# Refining a nanobody against a DUF3052 domain-containing protein

The target is a DUF3052 domain-containing protein from Actinomycetota.

Target sequence: MSVISKLQIKPGQSVVVLGKPDDVQLEIEAAGDAAAADAVLAFVTTSGDLLGTDAQAALAAARRDALAWVAYPKGGKLGTDLNRDTLAAALSERGVRPVRQVAIDDTWSALRFRPGD

Starting nanobody, numbered sequentially rather than by an antibody scheme: EVQLLESGGGEVQPGGSLRLSCAASGFTSSNYIMSWYRQAPGKQREWVSTIYPLGLTFYAESVKGRFTISRDNAKNTLYLQMSSLRAEDTAVYYCAKMNPDDYDLLNPNAADYWGQGTLVTVKP

A model of the two together, with the target as the first chain:
């Protein structure tokens, strides 16, 4: 199953990708305004990055129930202080809830968020 | 060998309460995302509730405020406390161990391991 299919992105949907490292390869034609996109995929490396504009764009997408994904390094790679559980907890305090996780590649996983309680 | 064994189902009147248990063996359940699902006759299995290793919990909208997921780490056992039961809660309830790296709570076949289920019947 392709990464695009894992991320639930369908043909014709607009996608914005934020903070993606150059060495991550996605078969996604990214374009447009994050505020209006059908899907937002934000790459964050540390918990500090969750305070930045890329994470805020993903949270806004989650709150409007668009396809909202936050990617983080798995297994402590890249010096991250994040893991699945800490990322889920941190963002759940900000009005969203985790519903799905997928692997993007050997280094990155992504959590999907939807509106919280 | 991973095993999940549900118990606590039965018949109950509308407005009643039941507590379901899921005894886990072959793994330490507090290290995993654990969920309850249910399947009403003729319907797809649907997500009910999830608990994360750090204690974070989530609920389907249809059960929010009425059901509480918890676990007892010393007994390696997951619970679902159900209250204010309604006829539409009638279902077989399943305990599930989610894949730590790749899961989808909304997929009715998402878990690595399932219990055999326990039947809850809420009388009309």
């Amino acid at each position: 199953m392709s990464v695009i299919s894992k991320l639930q992105i369908k043909p014709g949907q607009s996608v914005v990708v934020l903070g993606k490292p150059d060495d991550v390869q996605l078969e996604i034609e990214a374009a447009g305004d994050a505020a209006a996109a059908d899907a937002v995929l934000a790459f964050v490396t540390t918990s500090g990055d969750l305070l930045g504009t890329d994470a805020q764009a993903a949270l806004a997408a989650a709150r409007r129930d668009a396809l909202a994904w936050v990617a983080y390094p798995k297994g402590g790679k890249l010096g991250t202080d994040l893991n699945r559980d800490t990322l889920a907890a941190a963002l759940s305090e900000r009005g969203v809830r985790p519903v799905r996780q997928v692997a993007i590649d050997d280094t990155w996983s992504a959590l999907r968020f939807r509106p919280g309680d | 060998e991973v095993q999940l064994l549900e118990s606590g189902g039965g018949e109950v009147q509308p407005g009643g309460s039941l507590r379901l248990s899921c005894a886990a063996s072959g793994f330490t359940s507090s290290n995993y995302i654990m969920s309850w699902y249910r399947q009403a006759p003729g319907k797809q299995r649907e997500w009910v509730s999830t608990i994360y290793p750090l204690g974070l919990t989530f609920y389907a909208e249809s059960v929010k405020g009425r059901f509480t997921i918890s676990r007892d780490n010393a007994k390696n056992t997951l619970y679902l406390q159900m209250s204010s039961l309604r006829a539409e809660d009638t279902a077989v309830y399943y305990c599930a161990k989610m894949n730590p790296d790749d899961y989808d709570l909304l997929n009715p076949n998402a878990a690595d391991y399932w219990g055999q289920g326990t039947l809850v019947t809420v009388k009309p």

All structures and binding effects here are computed predictions, not measurements.

## 1. Ser29 to Phe, Thr57 to Ala

Neither Ser29 in the binder's CDR1 nor Thr57 in CDR2 touches the target consistently. This candidate is predicted to bind much more weakly than the starting design, which remains the incumbent.

The new residues make no lasting contact either, although binder Tyr52 and Leu56 shift their contacts along a target helix. The contacts do not explain so large a loss.

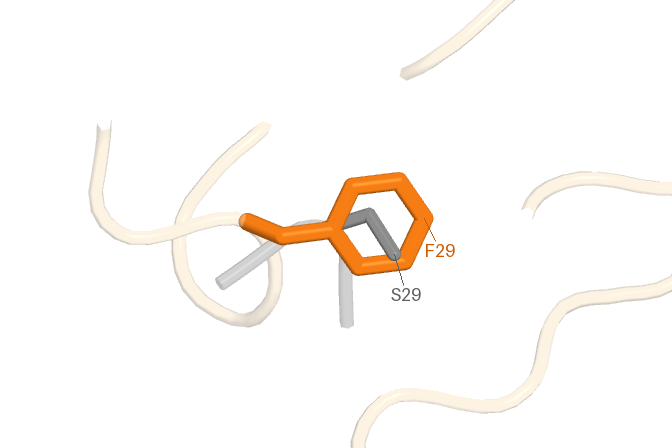
Ser29 to Phe, with no target residue near enough to draw; close-ups show old side chains in gray, new ones in orange and target residues in blue. These views use one predicted model apiece and draw its polar contacts as dashes; a bond that most other predictions lack is treated as absent in the text.

## 2. Tyr103 to Ala, Asp104 to Ser

In CDR3, Tyr103 lies against target Arg100 and Gln101 and pairs with the latter's backbone, while Asp104 forms a salt bridge with that arginine. Predicted affinity decreases sharply.

No reliable pose emerges. Losing the charge pair is a plausible cause, but the substitutions cannot be separated.

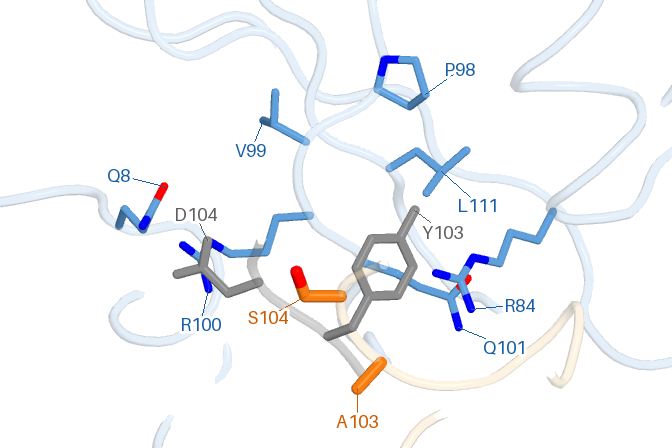
Tyr103 to Ala and Asp104 to Ser, near target Val99, Arg100 and Gln101.

## 3. Asp104 to Pro, Leu106 to Phe

Binder Asp104 pairs with target Arg100, and binder Leu106 only grazes target Arg114. The substitutions are expected to hurt badly.

The binder cannot be placed with confidence. Proline removes the negative charge and restricts the backbone, either of which could be responsible.

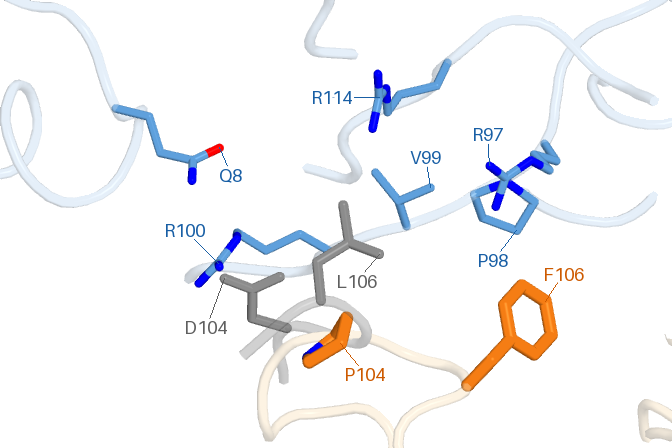
Asp104 to Pro and Leu106 to Phe, near target Val99, Arg100 and Arg114.

## 4. Ile33 to Thr, Tyr103 to Gly

Ile33 in CDR1 rests on target Arg84, and binder Tyr103 on target Arg100 and Gln101. This pair is predicted to destabilize the complex greatly.

The pose is uncertain. Threonine offers less nonpolar surface, and glycine may loosen a backbone that needs to pair with the target.

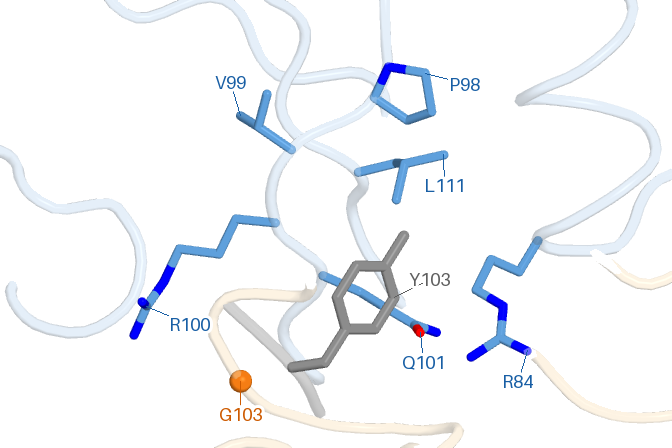
Tyr103 to Gly, with target Arg84, Arg100 and Gln101.

## 5. Pro100 to Leu, Asp104 to Pro

The backbone of binder Pro100 hydrogen-bonds to target Arg84 and Gln101, while binder Asp104 supplies the salt bridge. Much weaker binding is predicted.

No dependable pose results. The lost charge is again a suspect, and relocating a proline could also reshape CDR3.

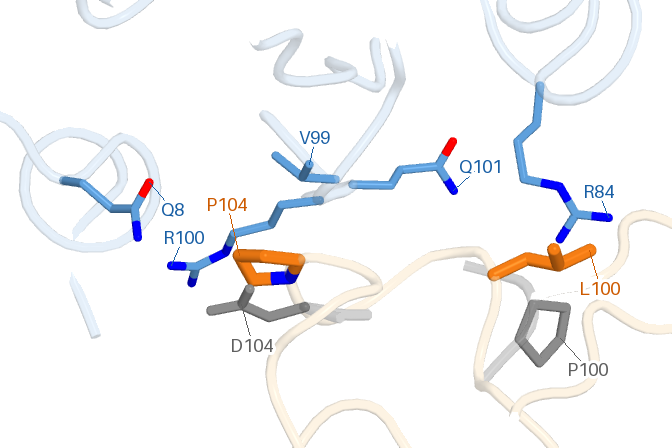
Pro100 to Leu and Asp104 to Pro, overlaid on the incumbent's pose near target Arg84, Arg100 and Gln101.

## 6. Asp102 to Ser, Tyr103 to Gln

Binder Asp102 brushes target Gln101 and Val102, next to where Tyr103 pairs with the target's backbone. Predicted affinity falls steeply.

The new contacts are unresolved. Removing an acid and a ring together may alter how the loop meets the target.

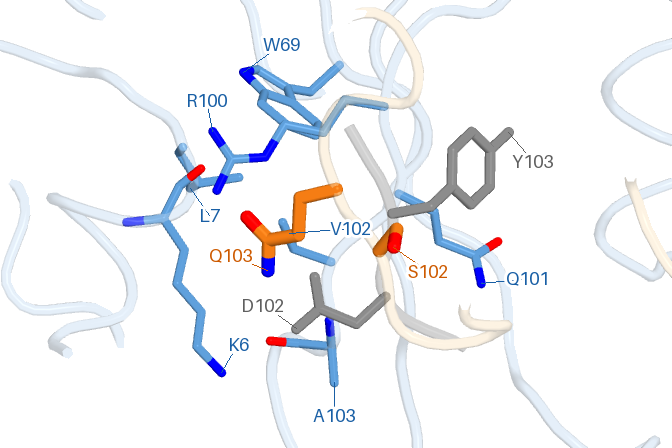
Asp102 to Ser and Tyr103 to Gln, overlaid on the incumbent's pose near target Lys6, Arg100 and Gln101.

## 7. Ile33 to Arg, Phe58 to Arg

Binder Ile33 touches target Arg84, and Phe58 in CDR2 covers target Ser92, Arg97 and Pro98. The candidate is predicted to bind far more weakly.

It finds no convincing pose. Both substitutions put positive charge where a hydrophobic side chain met a target arginine, so repulsion is a likely contributor.

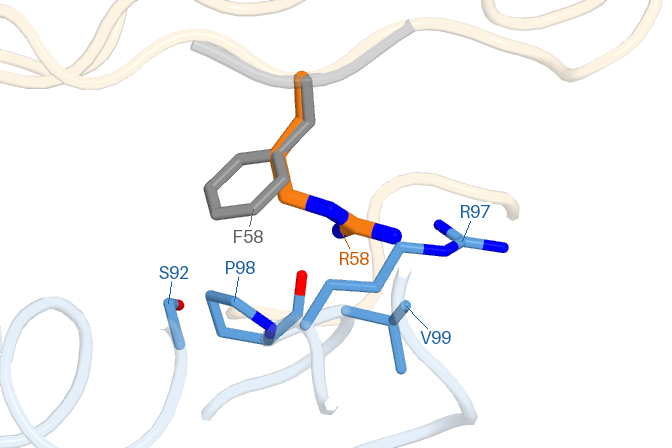
Phe58 to Arg, overlaid on the incumbent's pose beside target Ser92, Arg97 and Pro98.

## 8. Tyr52 to Arg, Asp101 to Asn

Tyr52 in CDR2 sits on target Ala88 and Pro98, and binder Asp101 bonds to target Gln101 through its own backbone. These changes are expected to hurt severely.

The modelled placement is unreliable. Arginine probably suits that nonpolar patch poorly, and both changes make the binder more positive against an arginine-rich surface.

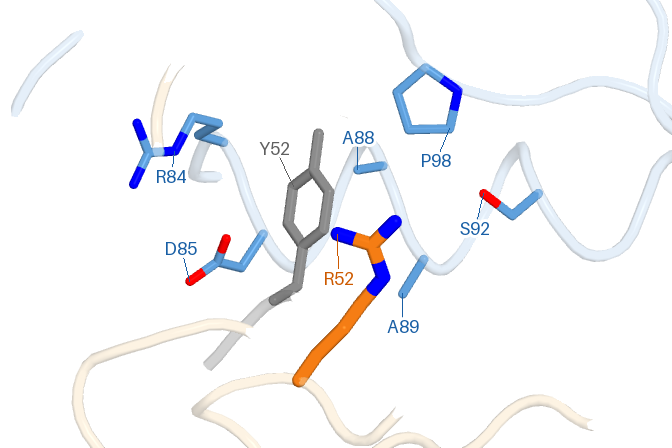
Tyr52 to Arg, among target Arg84, Ala88 and Pro98.

## 9. Phe58 to Asn, Asp104 to Tyr

Binder Phe58 leans on target Ser92, Arg97 and Pro98, while binder Asp104 engages target Arg100. Strong destabilization is predicted, so the starting design is still the incumbent.

With no trustworthy pose, the cause can only be inferred: the candidate gives up both aromatic packing and a charge pair.

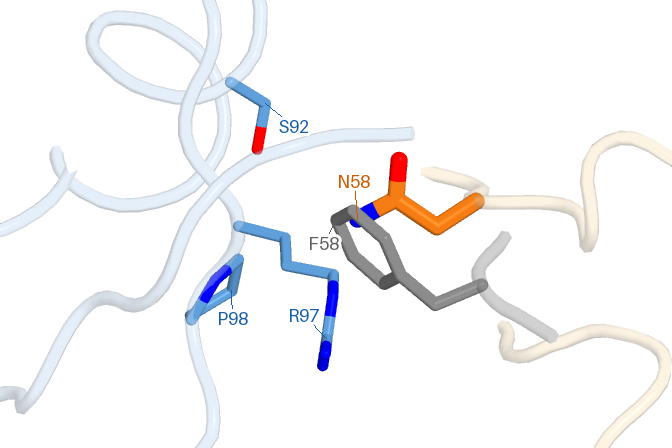
Phe58 to Asn, facing target Ser92, Arg97 and Pro98.

## 10. Asp101 to Glu, Leu106 to Tyr

Binder Asp101 uses its backbone to bond to target Gln101, and binder Leu106 scarcely reaches target Arg114. Predicted affinity increases, and both substitutions carry forward in the new incumbent.

Glu101 keeps the backbone bond, Tyr106 packs against target Val99 and Arg114, and the backbone of binder Tyr59 gains a hydrogen bond to target Arg97. The ring may fill space that leucine left open, though its contribution is not isolated.

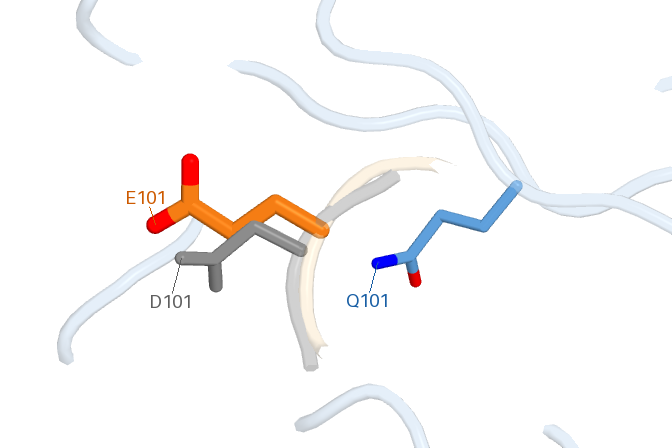
Asp101 to Glu, beside target Gln101.

## 11. Asn31 to Asp, Pro100 to Gly

Asn31 in CDR1 skims target Arg84, and binder Pro100 makes backbone bonds to target Arg84 and Gln101. Predicted affinity is essentially unchanged, so the incumbent stays.

Asp31 remains peripheral and Gly100 keeps those bonds, suggesting that they do not need the proline ring. Binder Asp102 gains a bond to the backbone of target Ala103, and binder Tyr103 reaches target Leu111, with no net predicted benefit.

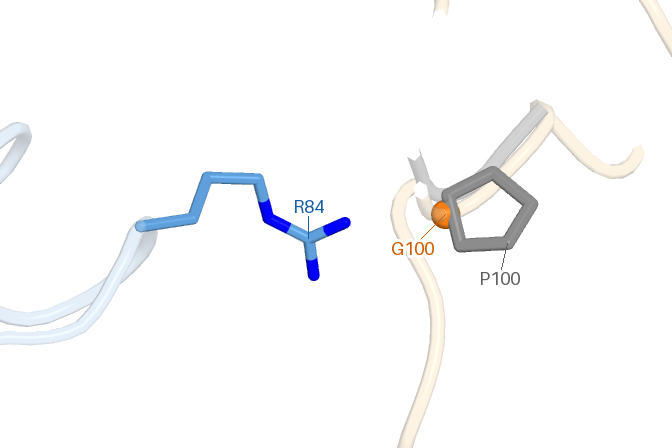
Pro100 to Gly, beside target Arg84.

## 12. Pro100 to Gly, Tyr103 to Ala

Both binder residues bond to target Gln101 through their backbones; the proline also bonds to target Arg84, and the tyrosine rests on target Arg100. This candidate is predicted to bind much more weakly.

No clear pose forms. Since glycine was just tolerated, the trouble may be the alanine or the combination, which strips two rings from one loop.

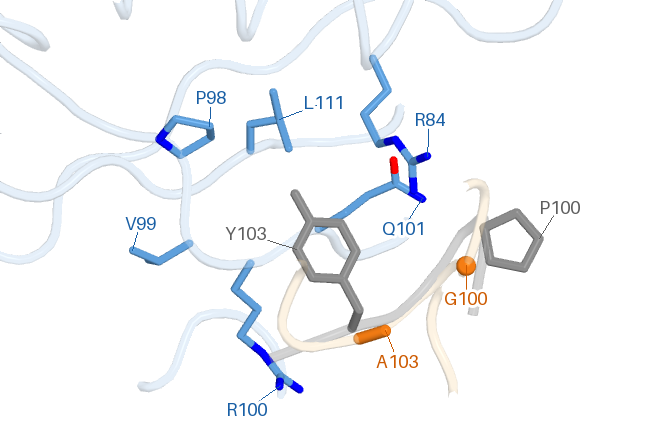
Pro100 to Gly and Tyr103 to Ala, near target Arg84, Arg100 and Gln101.

## 13. Glu101 to Asn, Leu105 to Val

Binder Glu101 has a backbone bond to target Gln101, while Leu105 both packs against target Val99 and pairs with its backbone. The substitutions are expected to hurt and are dropped.

Asn101 bonds to the backbone of target Gln101, but Val105 loses steady contact and CDR2's contacts rearrange. The shorter, beta-branched valine may be unable to anchor this end of the loop.

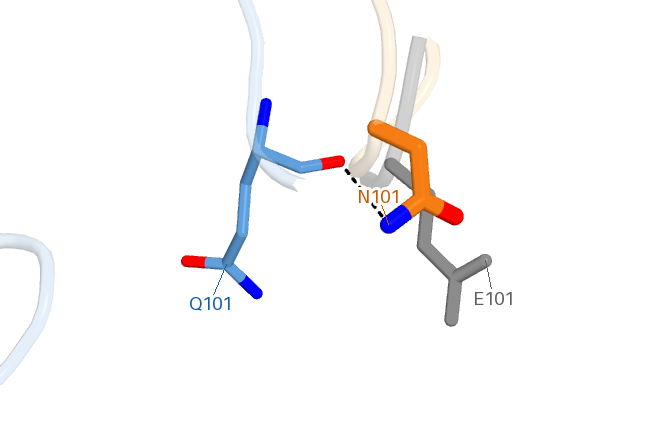
Glu101 to Asn beside target Gln101, with the old binder overlaid on the new pose.

## 14. Tyr52 to Phe, Tyr103 to Ala

In the incumbent, Tyr52 touches target Arg84, Ala88 and Pro98, while Tyr103 lies on target Arg100 and Gln101 and pairs with the latter's backbone. The candidate is predicted to bind far more tightly and becomes the incumbent.

Phe52 keeps target Ala88 and Pro98, and binder Ala103 keeps the backbone pairing. Binder Asp102 gains a salt bridge to target Lys6 and a backbone bond to target Arg100, although binder Phe58, Tyr59 and Pro100 give up some contact.

A smaller residue at 103 may let CDR3 settle differently, and phenylalanine may better suit the nonpolar patch. Neither earns sole credit. The same alanine appeared in candidates 2 and 12, so its surroundings seem to matter.

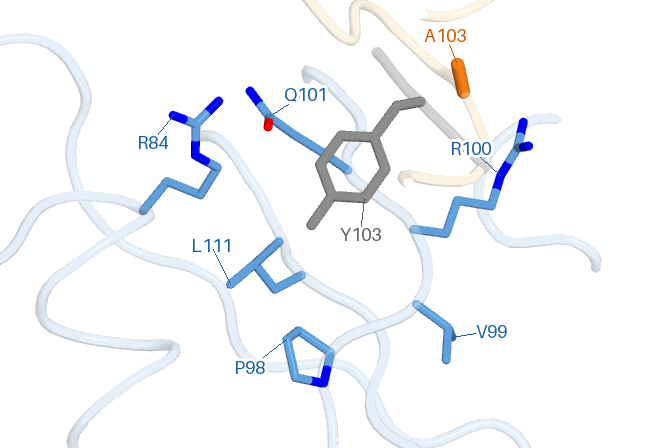
Tyr103 to Ala, with target Arg100, Gln101 and Leu111.

## 15. Asn99 to Pro, Asp104 to Pro

Binder Asn99 has no persistent target contact, and Asp104 retains its salt bridge to target Arg100. Predicted affinity decreases greatly.

Pro99 stays off the target, and Pro104 touches the arginine without complementing its charge. Binder Asp102 loses its backbone bond to that arginine, and binder Glu61 approaches the like-charged target Asp117. Poorer electrostatics and a constrained loop could both contribute.

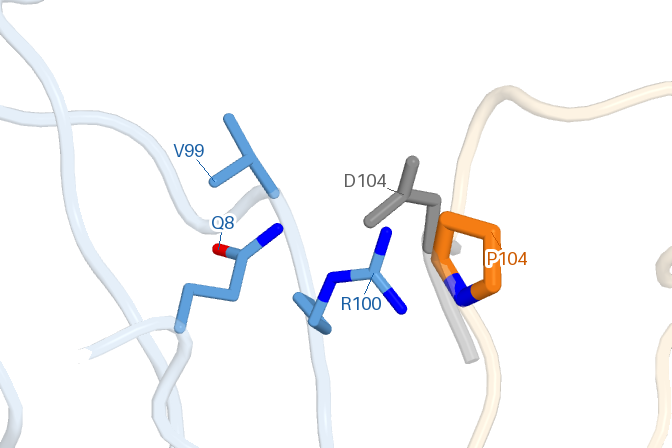
Asp104 to Pro, near target Gln8, Val99 and Arg100.

## 16. Asn99 to Pro, Pro100 to Gly

Binder Asn99 lacks a steady contact, and Pro100 now only brushes target Arg84 and Gln101. The pair is predicted to destabilize the complex markedly, leaving the incumbent in place.

Pro99 grazes target Arg84 and Gly100 gains a backbone bond to it. However, target Arg100 loses its bond to binder Asp102's backbone and its packing with Leu105, and binder Glu61 again nears target Asp117. Proline at 99, shared with candidate 15, may distort CDR3.

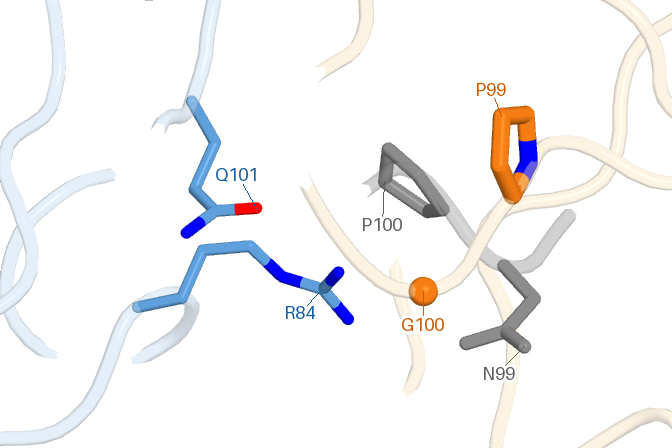
Asn99 to Pro and Pro100 to Gly, near target Arg84 and Gln101.

## What this target wants from a binder

Candidate 14 is the best overall and is predicted to bind far more tightly than the start. It carries Tyr52 to Phe, Asp101 to Glu, Tyr103 to Ala and Leu106 to Tyr.

Final sequence: EVQLLESGGGEVQPGGSLRLSCAASGFTSSNYIMSWYRQAPGKQREWVSTIFPLGLTFYAESVKGRFTISRDNAKNTLYLQMSSLRAEDTAVYYCAKMNPEDADLYNPNAADYWGQGTLVTVKP

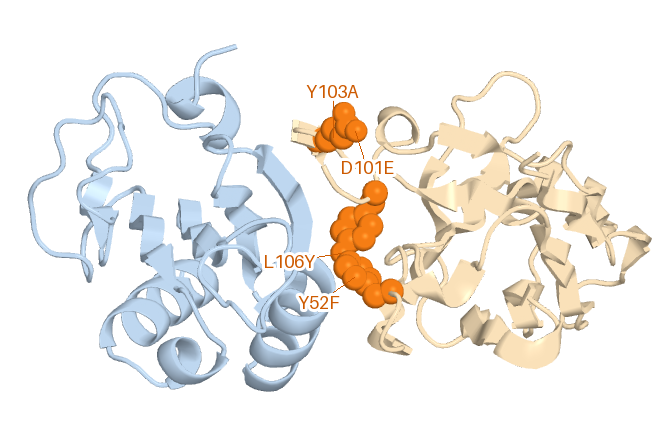
The final complex, with the target pale blue, the binder pale orange and the substituted side chains as orange spheres.

The predictions favor a CDR3 whose residues 102, 103 and 105 pair with the target's backbone at Gln101 and Val99, with acids at binder positions 102 and 104 meeting target Lys6 and Arg100. They favor leucine at 105 and tyrosine at 106 over target Pro98 and Val99. Alanine can serve at binder position 103, at least alongside Phe52 and Pro100.

Elsewhere they favor hydrophobic binder side chains: Ile33 against target Arg84, Phe52 and Phe58 around target Pro98, and the untested Pro53, Leu54 and Leu56 along the target helix.

They disfavor arginine in place of this packing, replacing binder Asp104, shortening Leu105 and putting proline at binder position 99. Because every candidate paired two substitutions, these single-position preferences remain inferences.